# Nanobody against acylphosphatase: the helical face

## Starting design and the target surface

The target is a bacterial acylphosphatase, a small enzyme that hydrolyses acyl phosphates. Structures and binding outcomes alike were computed here, not measured.

Target sequence: MTTHTDTCRRFIVTGRVQGVWYRASTQDQAQSLGLRGQVRNCPDGRVEVIACGAPEALKALEAWLWDGPAEARVRSVDSSPADDPSHPDFVIA

The binder is a nanobody, which meets its target mainly through three loops, CDR1 to CDR3. Residues are numbered sequentially along each chain shown.

Starting design: QVQLVESGGGLVQAGGSLRLSCAASGSIISIYLTGWYRQAPGKQRELVAAISRRGRIVYADSVKGRFTLSRDNAKNTVYLQMNSLKPEDTAVYYCNVGALRGYWGQGTQVTVSS

Backbone model:
Amino acid sequence: MTTHTDTCRRFIVTGRVQGVWYRASTQDQAQSLGLRGQVRNCPDGRVEVIACGAPEALKALEAWLWDGPAEARVRSVDSSPADDPSHPDFVIA
Amino acid sequence: QVQLVESGGGLVQAGGSLRLSCAASGSIISIYLTGWYRQAPGKQRELVAAISRRGRIVYADSVKGRFTLSRDNAKNTVYLQMNSLKPEDTAVYYCNVGALRGYWGQGTQVTVSS
Repeated sequence: MTTHTDTCRRFIVTGRVQGVWYRASTQDQAQSLGLRGQVRNCPDGRVEVIACGAPEALKALEAWLWDGPAEARVRSVDSSPADDPSHPDFVIA
Repeated sequence: QVQLVESGGGLVQAGGSLRLSCAASGSIISIYLTGWYRQAPGKQRELVAAISRRGRIVYADSVKGRFTLSRDNAKNTVYLQMNSLKPEDTAVYYCNVGALRGYWGQGTQVTVSS
């Protein structure tokens, strides 16, 4: 039974993170963790992830975001609270 | 085909320790998010600890400081050292590679008596 235990976090990812399949890989990982939300490329070269779900799943996603796909070179991952974007699944925006 | 073989579960008194092991039949734990989930009767399965491809480890708040996850890539094995066990740690513990859509072990029962 789903309860009100979902929280939403924003992760801002910097580094060589665009043009390396980061968004598609993030979607796959988030879906595998049972998280909903979105990932998008920012105009400034960063990747923004908003993910909603169980706190432990969010921590696991954060750990993966520091890795990214093989071609990515992540410099930083900044976490902050986020409003719920109200997606029923995890989408690429 | 990939097999995950779990071991190390059992009955232990509160305050005691157990060490869980999960051996993979292939070199998949160095590629995918790998870790342990647990499910107590009547509760949802929850992540306990996970290690990423490049070695970043996360823990559930309820186990942080008491449990230690480690990985031996040469043996394709992950370990969960569980110290200071509490009755609320009682659950079936599952090894997982690749999160919910990945590979799962059969589960090993951990029972902590007061």

In the starting model, the nanobody sat across two target helices and the turn after the second. From CDR2, Ser52, Arg53 and Arg54 gathered around target Asp67, Arg56 lay against target Ala63 and Trp66, and Val58 met target Lys59. From CDR3, Ala99 and Leu100 touched target Ser32 and Leu33, while Arg101 reached target Gln31. In the framework, Asp61 formed a salt bridge with target Lys59, but Glu46 sat close to the like-charged target Glu56. CDR1 contributed little: binder Leu33 made only faint contacts.

## The three loops across the helices

Trial 1 was Ser52Asp + Leu100Phe. The complex between the target and this variant was predicted to bind less tightly than the running best, which stayed the starting design. Ser52 had hydrogen-bonded to target Asp67, and Leu100 had met target Ser32 and Leu33; the variant gave no reliable placement. Aspartate probably brought a repelling negative charge towards Asp67.

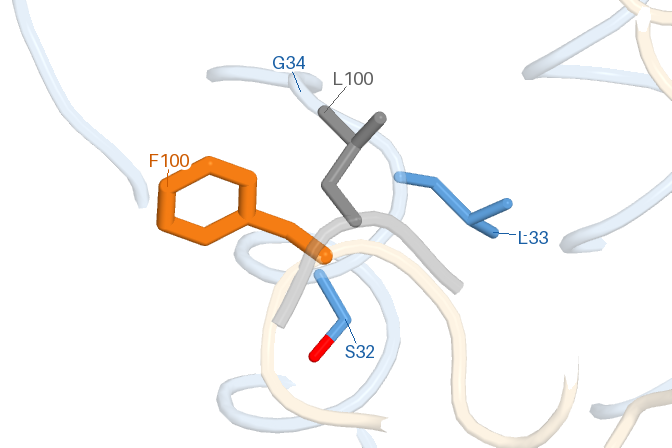
Leu100Phe laid onto the earlier pose, near target Ser32, Leu33 and Gly34, with the old side chain gray, the new one orange and target residues blue. These views use one predicted model apiece and draw its polar contacts as dashes; the text goes by what most predictions agree on, which may be fewer bonds.

Trial 2 was Leu33Phe + Arg54Leu. Upon these mutations, the complex was predicted to form more readily, and both were carried forward. Phe33 now lay against target Gln29, Ala60, Ala63 and Trp64, where leucine had hardly made contact. Leu54 kept its backbone hydrogen bond and its packing on target Asp67, and the like charge near target Arg73 was gone. The pose also shifted, moving Ala99 towards target Asp28. The larger aromatic ring plausibly helped, but the pair cannot be separated.

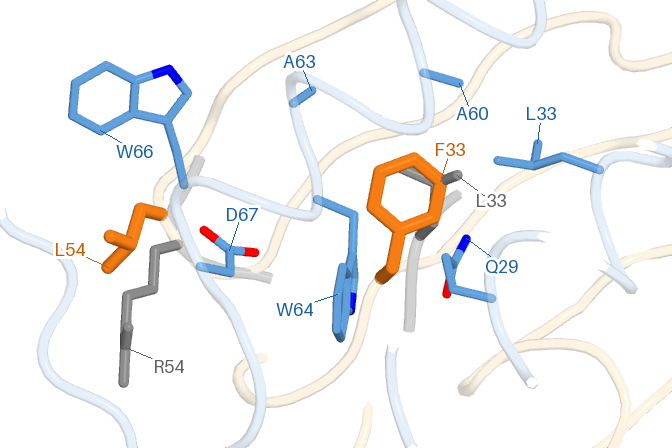
Leu33Phe + Arg54Leu, with target Gln29, Ala60, Trp64 and Asp67 among the residues drawn.

Trial 3 was Arg56Ala + Ala99Val. The predicted outcome was a large loss of binding to the target, so the running best was kept. Arg56 had covered target Ala63 and Trp66, and Ala99 had touched target Asp28 and Gln29; no dependable new contacts could be read. Alanine is probably too small to replace arginine's coverage.

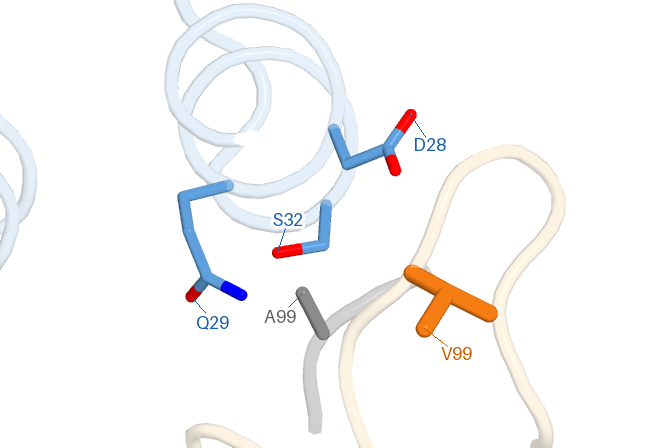
Ala99Val beside target Asp28, Gln29 and Ser32.

Trial 4 was Ser52Val + Leu54Pro. The complex with this variant was predicted to bind far less tightly than the running best, and neither mutation was kept. Ser52 had made only slight contact with target Ala63 and Asp67, whereas Leu54 had held Asp67 through a backbone hydrogen bond and packing. Proline restricts the backbone, which may have disturbed that hold, though the model of the variant was too uncertain to show it.

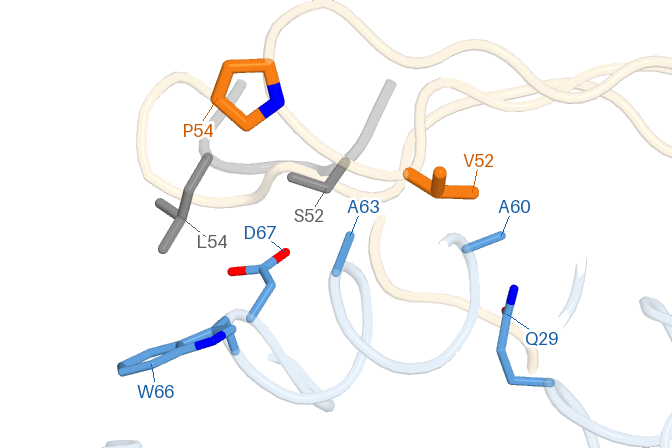
Ser52Val + Leu54Pro near target Ala63, Trp66 and Asp67.

Trial 5 was Phe33Thr + Arg56Lys. Upon these mutations, the complex was predicted to form far less readily, and the running best stood. Phe33 had spread over target Gln29, Ala60, Ala63 and Trp64, while Arg56 had met target Ala63 and Trp66. Threonine offers much less surface than phenylalanine, a likely part of the loss. The variant's own contacts remained unclear.

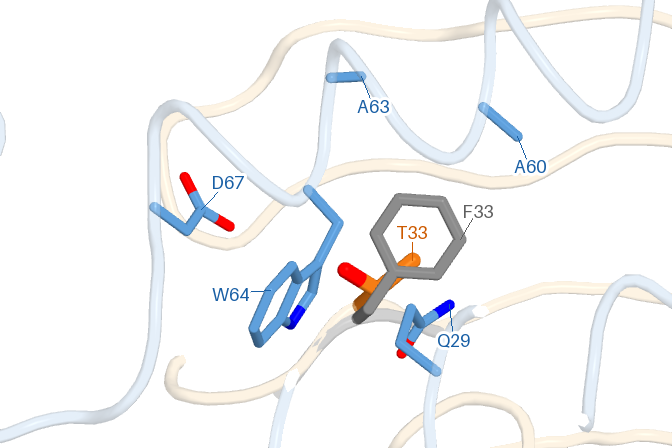
Phe33Thr laid onto the earlier pose, facing target Gln29, Ala60, Ala63 and Trp64.

## Arg53 and its CDR2 neighbours

Trial 6 was Ser52Thr + Arg53Lys. The predicted outcome was a large loss of binding to the target, and neither mutation was retained. Arg53 had hydrogen-bonded to target Asp67 through its own backbone and, with its side chain, to Asp67's backbone. Lysine keeps the positive charge, so charge alone does not explain the result, and the model offered no trustworthy pose to examine.

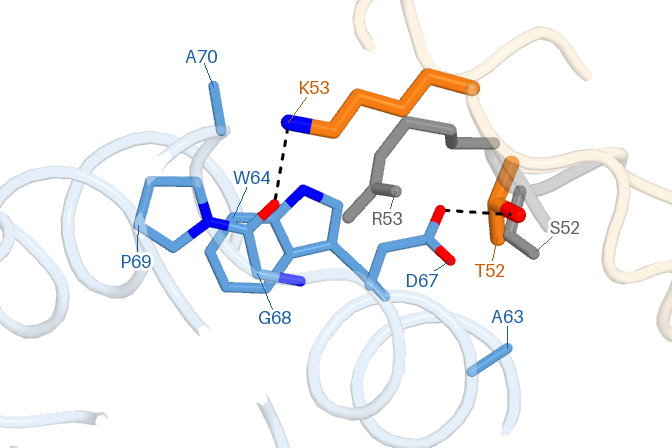
Arg53Lys + Ser52Thr around target Trp64, Asp67 and Gly68.

Trial 7 was Arg53Tyr + Val58Trp. The complex with this variant was predicted to bind far less tightly than the running best, which was left unchanged. Besides Arg53's hold on target Asp67, the mutations affected Val58, which had packed against target Lys59 and Ala60. Tryptophan is far bulkier than valine and may have crowded that spot, although the variant's placement was unsettled.

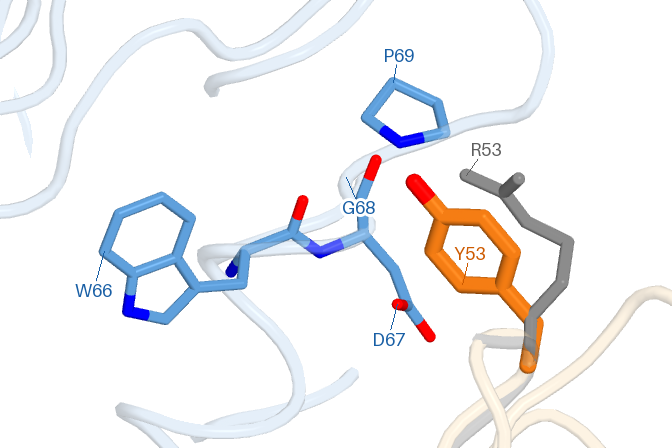
Arg53Tyr laid onto the earlier pose, near target Trp66, Asp67, Gly68 and Pro69.

## CDR3 along the first helix

Trial 8 was Ala99Ile + Leu100Val. Upon these mutations, the complex was predicted to form far less readily, so both were dropped. Ala99 had rested on target Asp28 and Gln29, and Leu100 on target Ser32. A larger greasy side chain at 99 probably suited those polar neighbours poorly, but no firm pose emerged to confirm it.

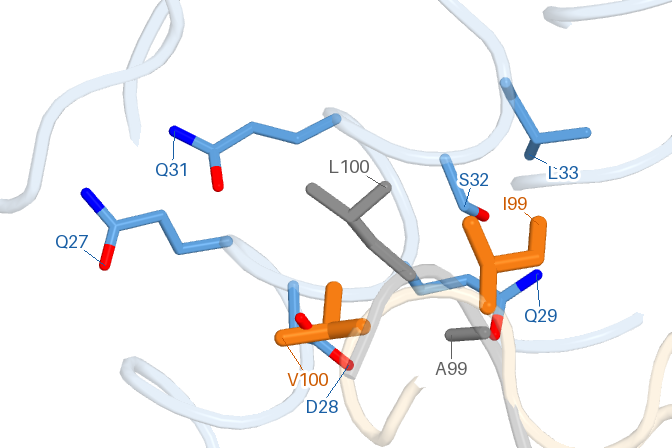
Ala99Ile + Leu100Val laid onto the earlier pose, near target Asp28, Gln29 and Ser32.

Trial 9 was Leu100Gly + Arg101Tyr. The predicted outcome was a large loss of binding to the target, and the running best remained. Arg101 had formed a salt bridge with target Asp28, while Leu100 had covered target Ser32. Tyrosine has no positive charge to pair with Asp28, a probable contributor. How the variant might sit was left unresolved.

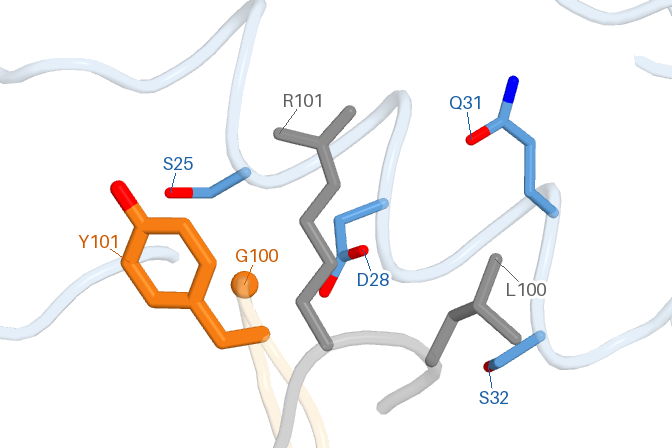
Leu100Gly + Arg101Tyr laid onto the earlier pose, near target Asp28, Gln31 and Ser32.

## CDR2 and CDR3 together

Trial 10 was Arg53Leu + Leu100Lys. The complex with this variant was predicted to bind far less tightly than the running best, and neither mutation went forward. Leucine's side chain cannot form the hydrogen bond that Arg53's had made to the backbone of target Asp67, which may have contributed. Leu100's contact with target Ser32 was also put at risk, but the new arrangement was unclear.

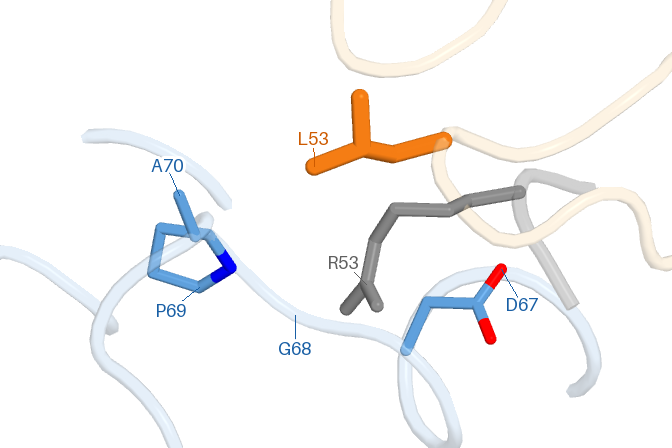
Arg53Leu near target Asp67, Gly68, Pro69 and Ala70.

Trial 11 was Arg53Thr + Arg56Tyr. Upon these mutations, the complex was predicted to form far less readily, leaving the running best in place. Arg53 had held target Asp67, and Arg56 had lain on target Ala63 and Trp66. Two positive charges were lost near Asp67, a possible factor, though lysine at either position had not preserved predicted binding. The modelling gave no clear replacement contacts.

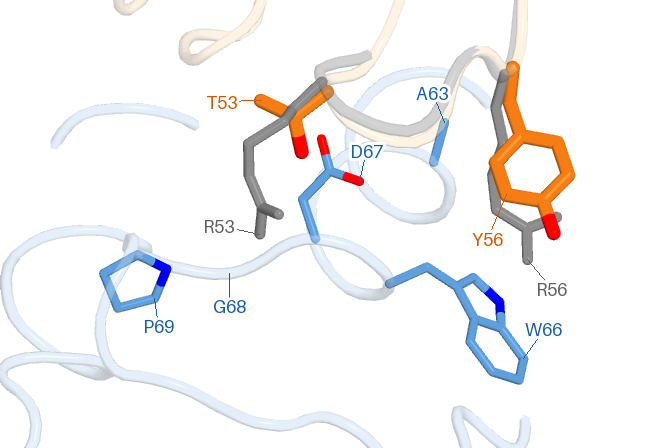
Arg53Thr + Arg56Tyr laid onto the earlier pose, near target Ala63, Trp66 and Asp67.

Trial 12 was Leu54Val + Leu100Pro. The predicted outcome was a large loss of binding to the target, and both mutations were set aside. Leu54 had held target Asp67, and Leu100 had touched target Ser32. Valine is still greasy and Leu100's contact was modest, so the old contacts do not explain so large a drop; the variant lacked a convincing pose.

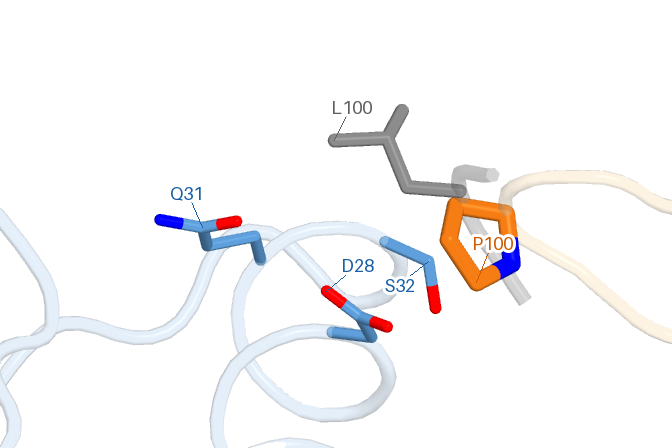
Leu100Pro beside target Asp28, Gln31 and Ser32.

Trial 13 was Ser52Val + Gly98Val. The complex with this variant was predicted to bind far less tightly than the running best, which again stood. Ser52 had only grazed target Ala63 and Asp67, and Gly98 had come no closer to target Asp28. Valine's side chain cannot hydrogen-bond, a likely handicap beside these polar residues. The variant's contacts could not be settled.

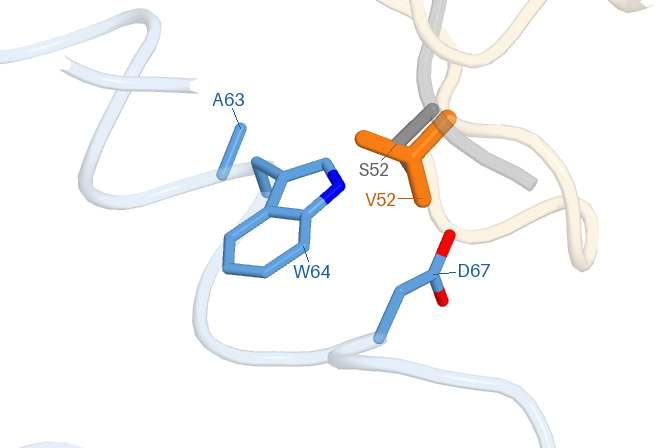
Ser52Val near target Ala63, Trp64 and Asp67.

## The CDR2 edge and the base of CDR3

Trial 14 was Ser52Thr + Gly98Thr. Upon these mutations, the complex was predicted to form far more readily, and both were carried forward. Thr52 packed on target Ala63 and hydrogen-bonded to target Asp67; Thr98 packed on target Asp28 and Gln29 and hydrogen-bonded to Gln29. Arg56 also gained a salt bridge with Asp67. Threonine's mix of polar and greasy surface probably suited both spots. Ser52Thr had failed beside Arg53Lys, so its benefit may depend on its partners.

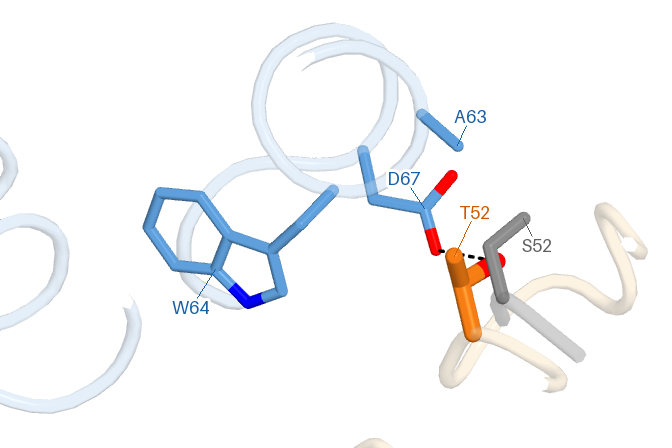
Ser52Thr near target Ala63, Trp64 and Asp67.

Trial 15 was Thr52Asp + Arg101Leu. The predicted outcome was a large loss of binding to the target, so neither was adopted. Thr52 had hydrogen-bonded to target Asp67, while Arg101 had paired with target Asp28 and hydrogen-bonded to target Gln31. Charge offers a plausible reason: aspartate would be repelled by Asp67, and leucine cannot pair with Asp28. No secure pose was available to test this.

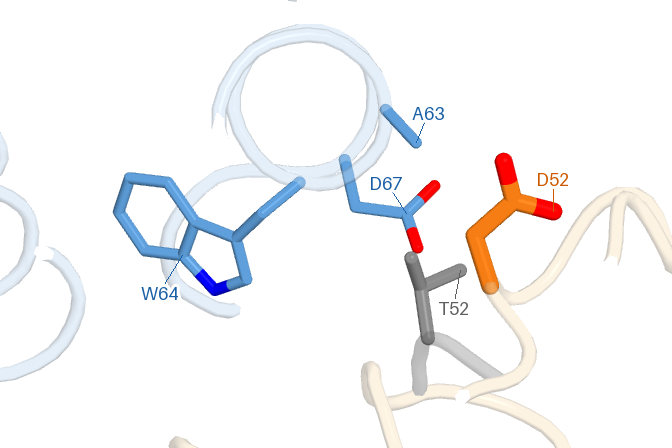
Thr52Asp near target Ala63, Trp64 and Asp67.

Trial 16 was Val58Thr + Ala99Arg. The complex with this variant was predicted to bind more tightly than the running best, and both mutations were carried forward. Val58 had packed on target Ala60, whereas Thr58 made only faint contacts with target Lys59, Ala60 and Ala63. Residue 99 had no steady target contact before or after. The contacts therefore do not explain the gain.

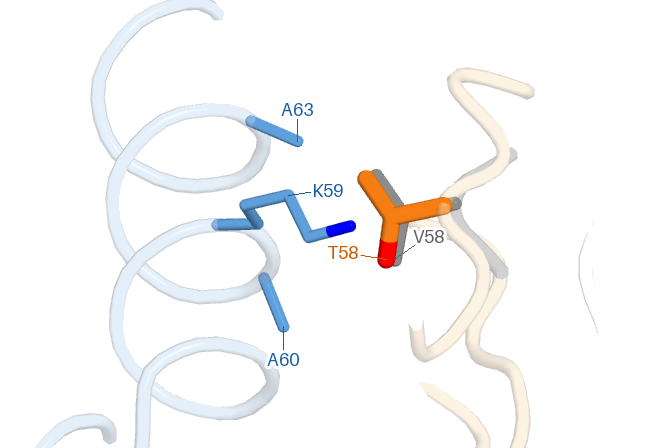
Val58Thr near target Lys59, Ala60 and Ala63.

Trial 17 was Leu54Ala + Arg101Ser. Upon these mutations, the complex was predicted to form less readily, and the running best was kept. Ala54 preserved the backbone hydrogen bond to target Asp67 but lost the packing there. Ser101 still touched target Ser32 but no longer target Gln31. Thr52 gained contact with target Trp64, evidently without compensating. The smaller side chains probably covered too little of the target.

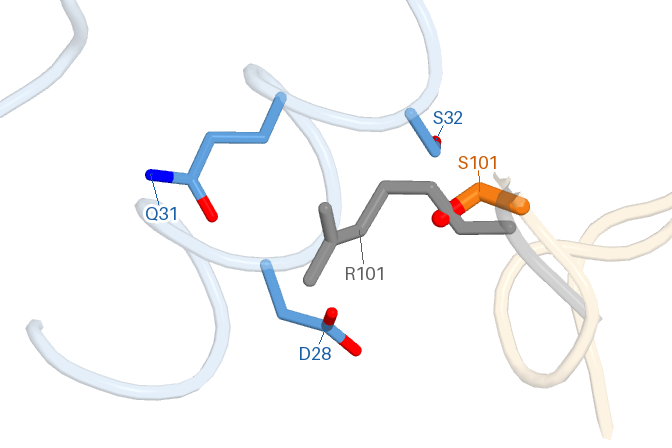
Arg101Ser near target Asp28, Gln31 and Ser32.

Trial 18 was Arg56Tyr + Thr98Glu. The predicted outcome was a large loss of binding to the target, and neither mutation was kept. Arg56 had packed on target Ala63 and Trp66 and paired with target Asp67; Thr98 had met target Asp28, Gln29 and Ser32. Glutamate probably introduced repulsion near Asp28, but the variant's pose was too doubtful to verify this.

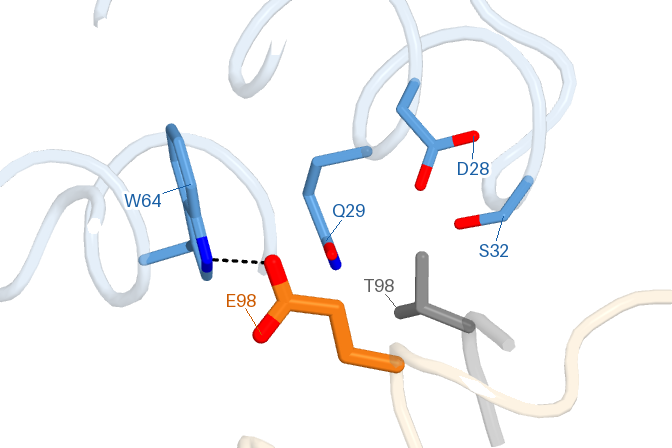
Thr98Glu near target Asp28, Gln29, Ser32 and Trp64.

## The finished complex

The overall best was the trial 16 design, predicted to bind far more tightly than the starting design. It carried Leu33Phe, Ser52Thr, Arg54Leu, Val58Thr, Gly98Thr and Ala99Arg.

Final design: QVQLVESGGGLVQAGGSLRLSCAASGSIISIYFTGWYRQAPGKQRELVAAITRLGRITYADSVKGRFTLSRDNAKNTVYLQMNSLKPEDTAVYYCNVTRLRGYWGQGTQVTVSS

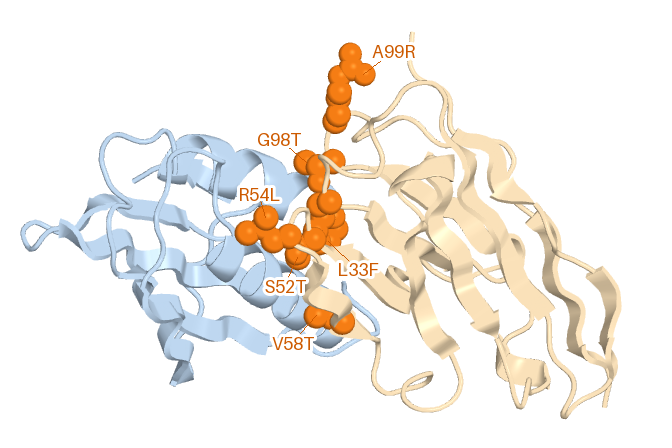
The whole final complex, with the target pale blue, the binder pale orange and the side chains changed from the start shown as orange spheres.

## What this target wants from a binder

The predictions favor a broad aromatic residue at binder position 33, over target Gln29, Ala60 and Trp64. Around target Asp67, they favor threonine at 52, arginine at 53 and 56, and leucine at 54. Lysine did not substitute successfully for either arginine in the pairs tried, so positive charge alone seems insufficient. Aspartate or valine at 52 is best avoided.

Along the first helix, threonine at 98 suits target Asp28 and Gln29 better in these models than valine or glutamate did. Arginine at 101 is worth keeping near target Asp28, Gln31 and Ser32. Leucine at 100 also seems worth keeping, although it makes no notable contact in the final model and every replacement came with another mutation.

Position 58 accepted threonine but not tryptophan, and 99 accepted arginine but not valine or isoleucine, again only in pairs. Because every trial changed two residues, these are preferences to test singly, not settled rules.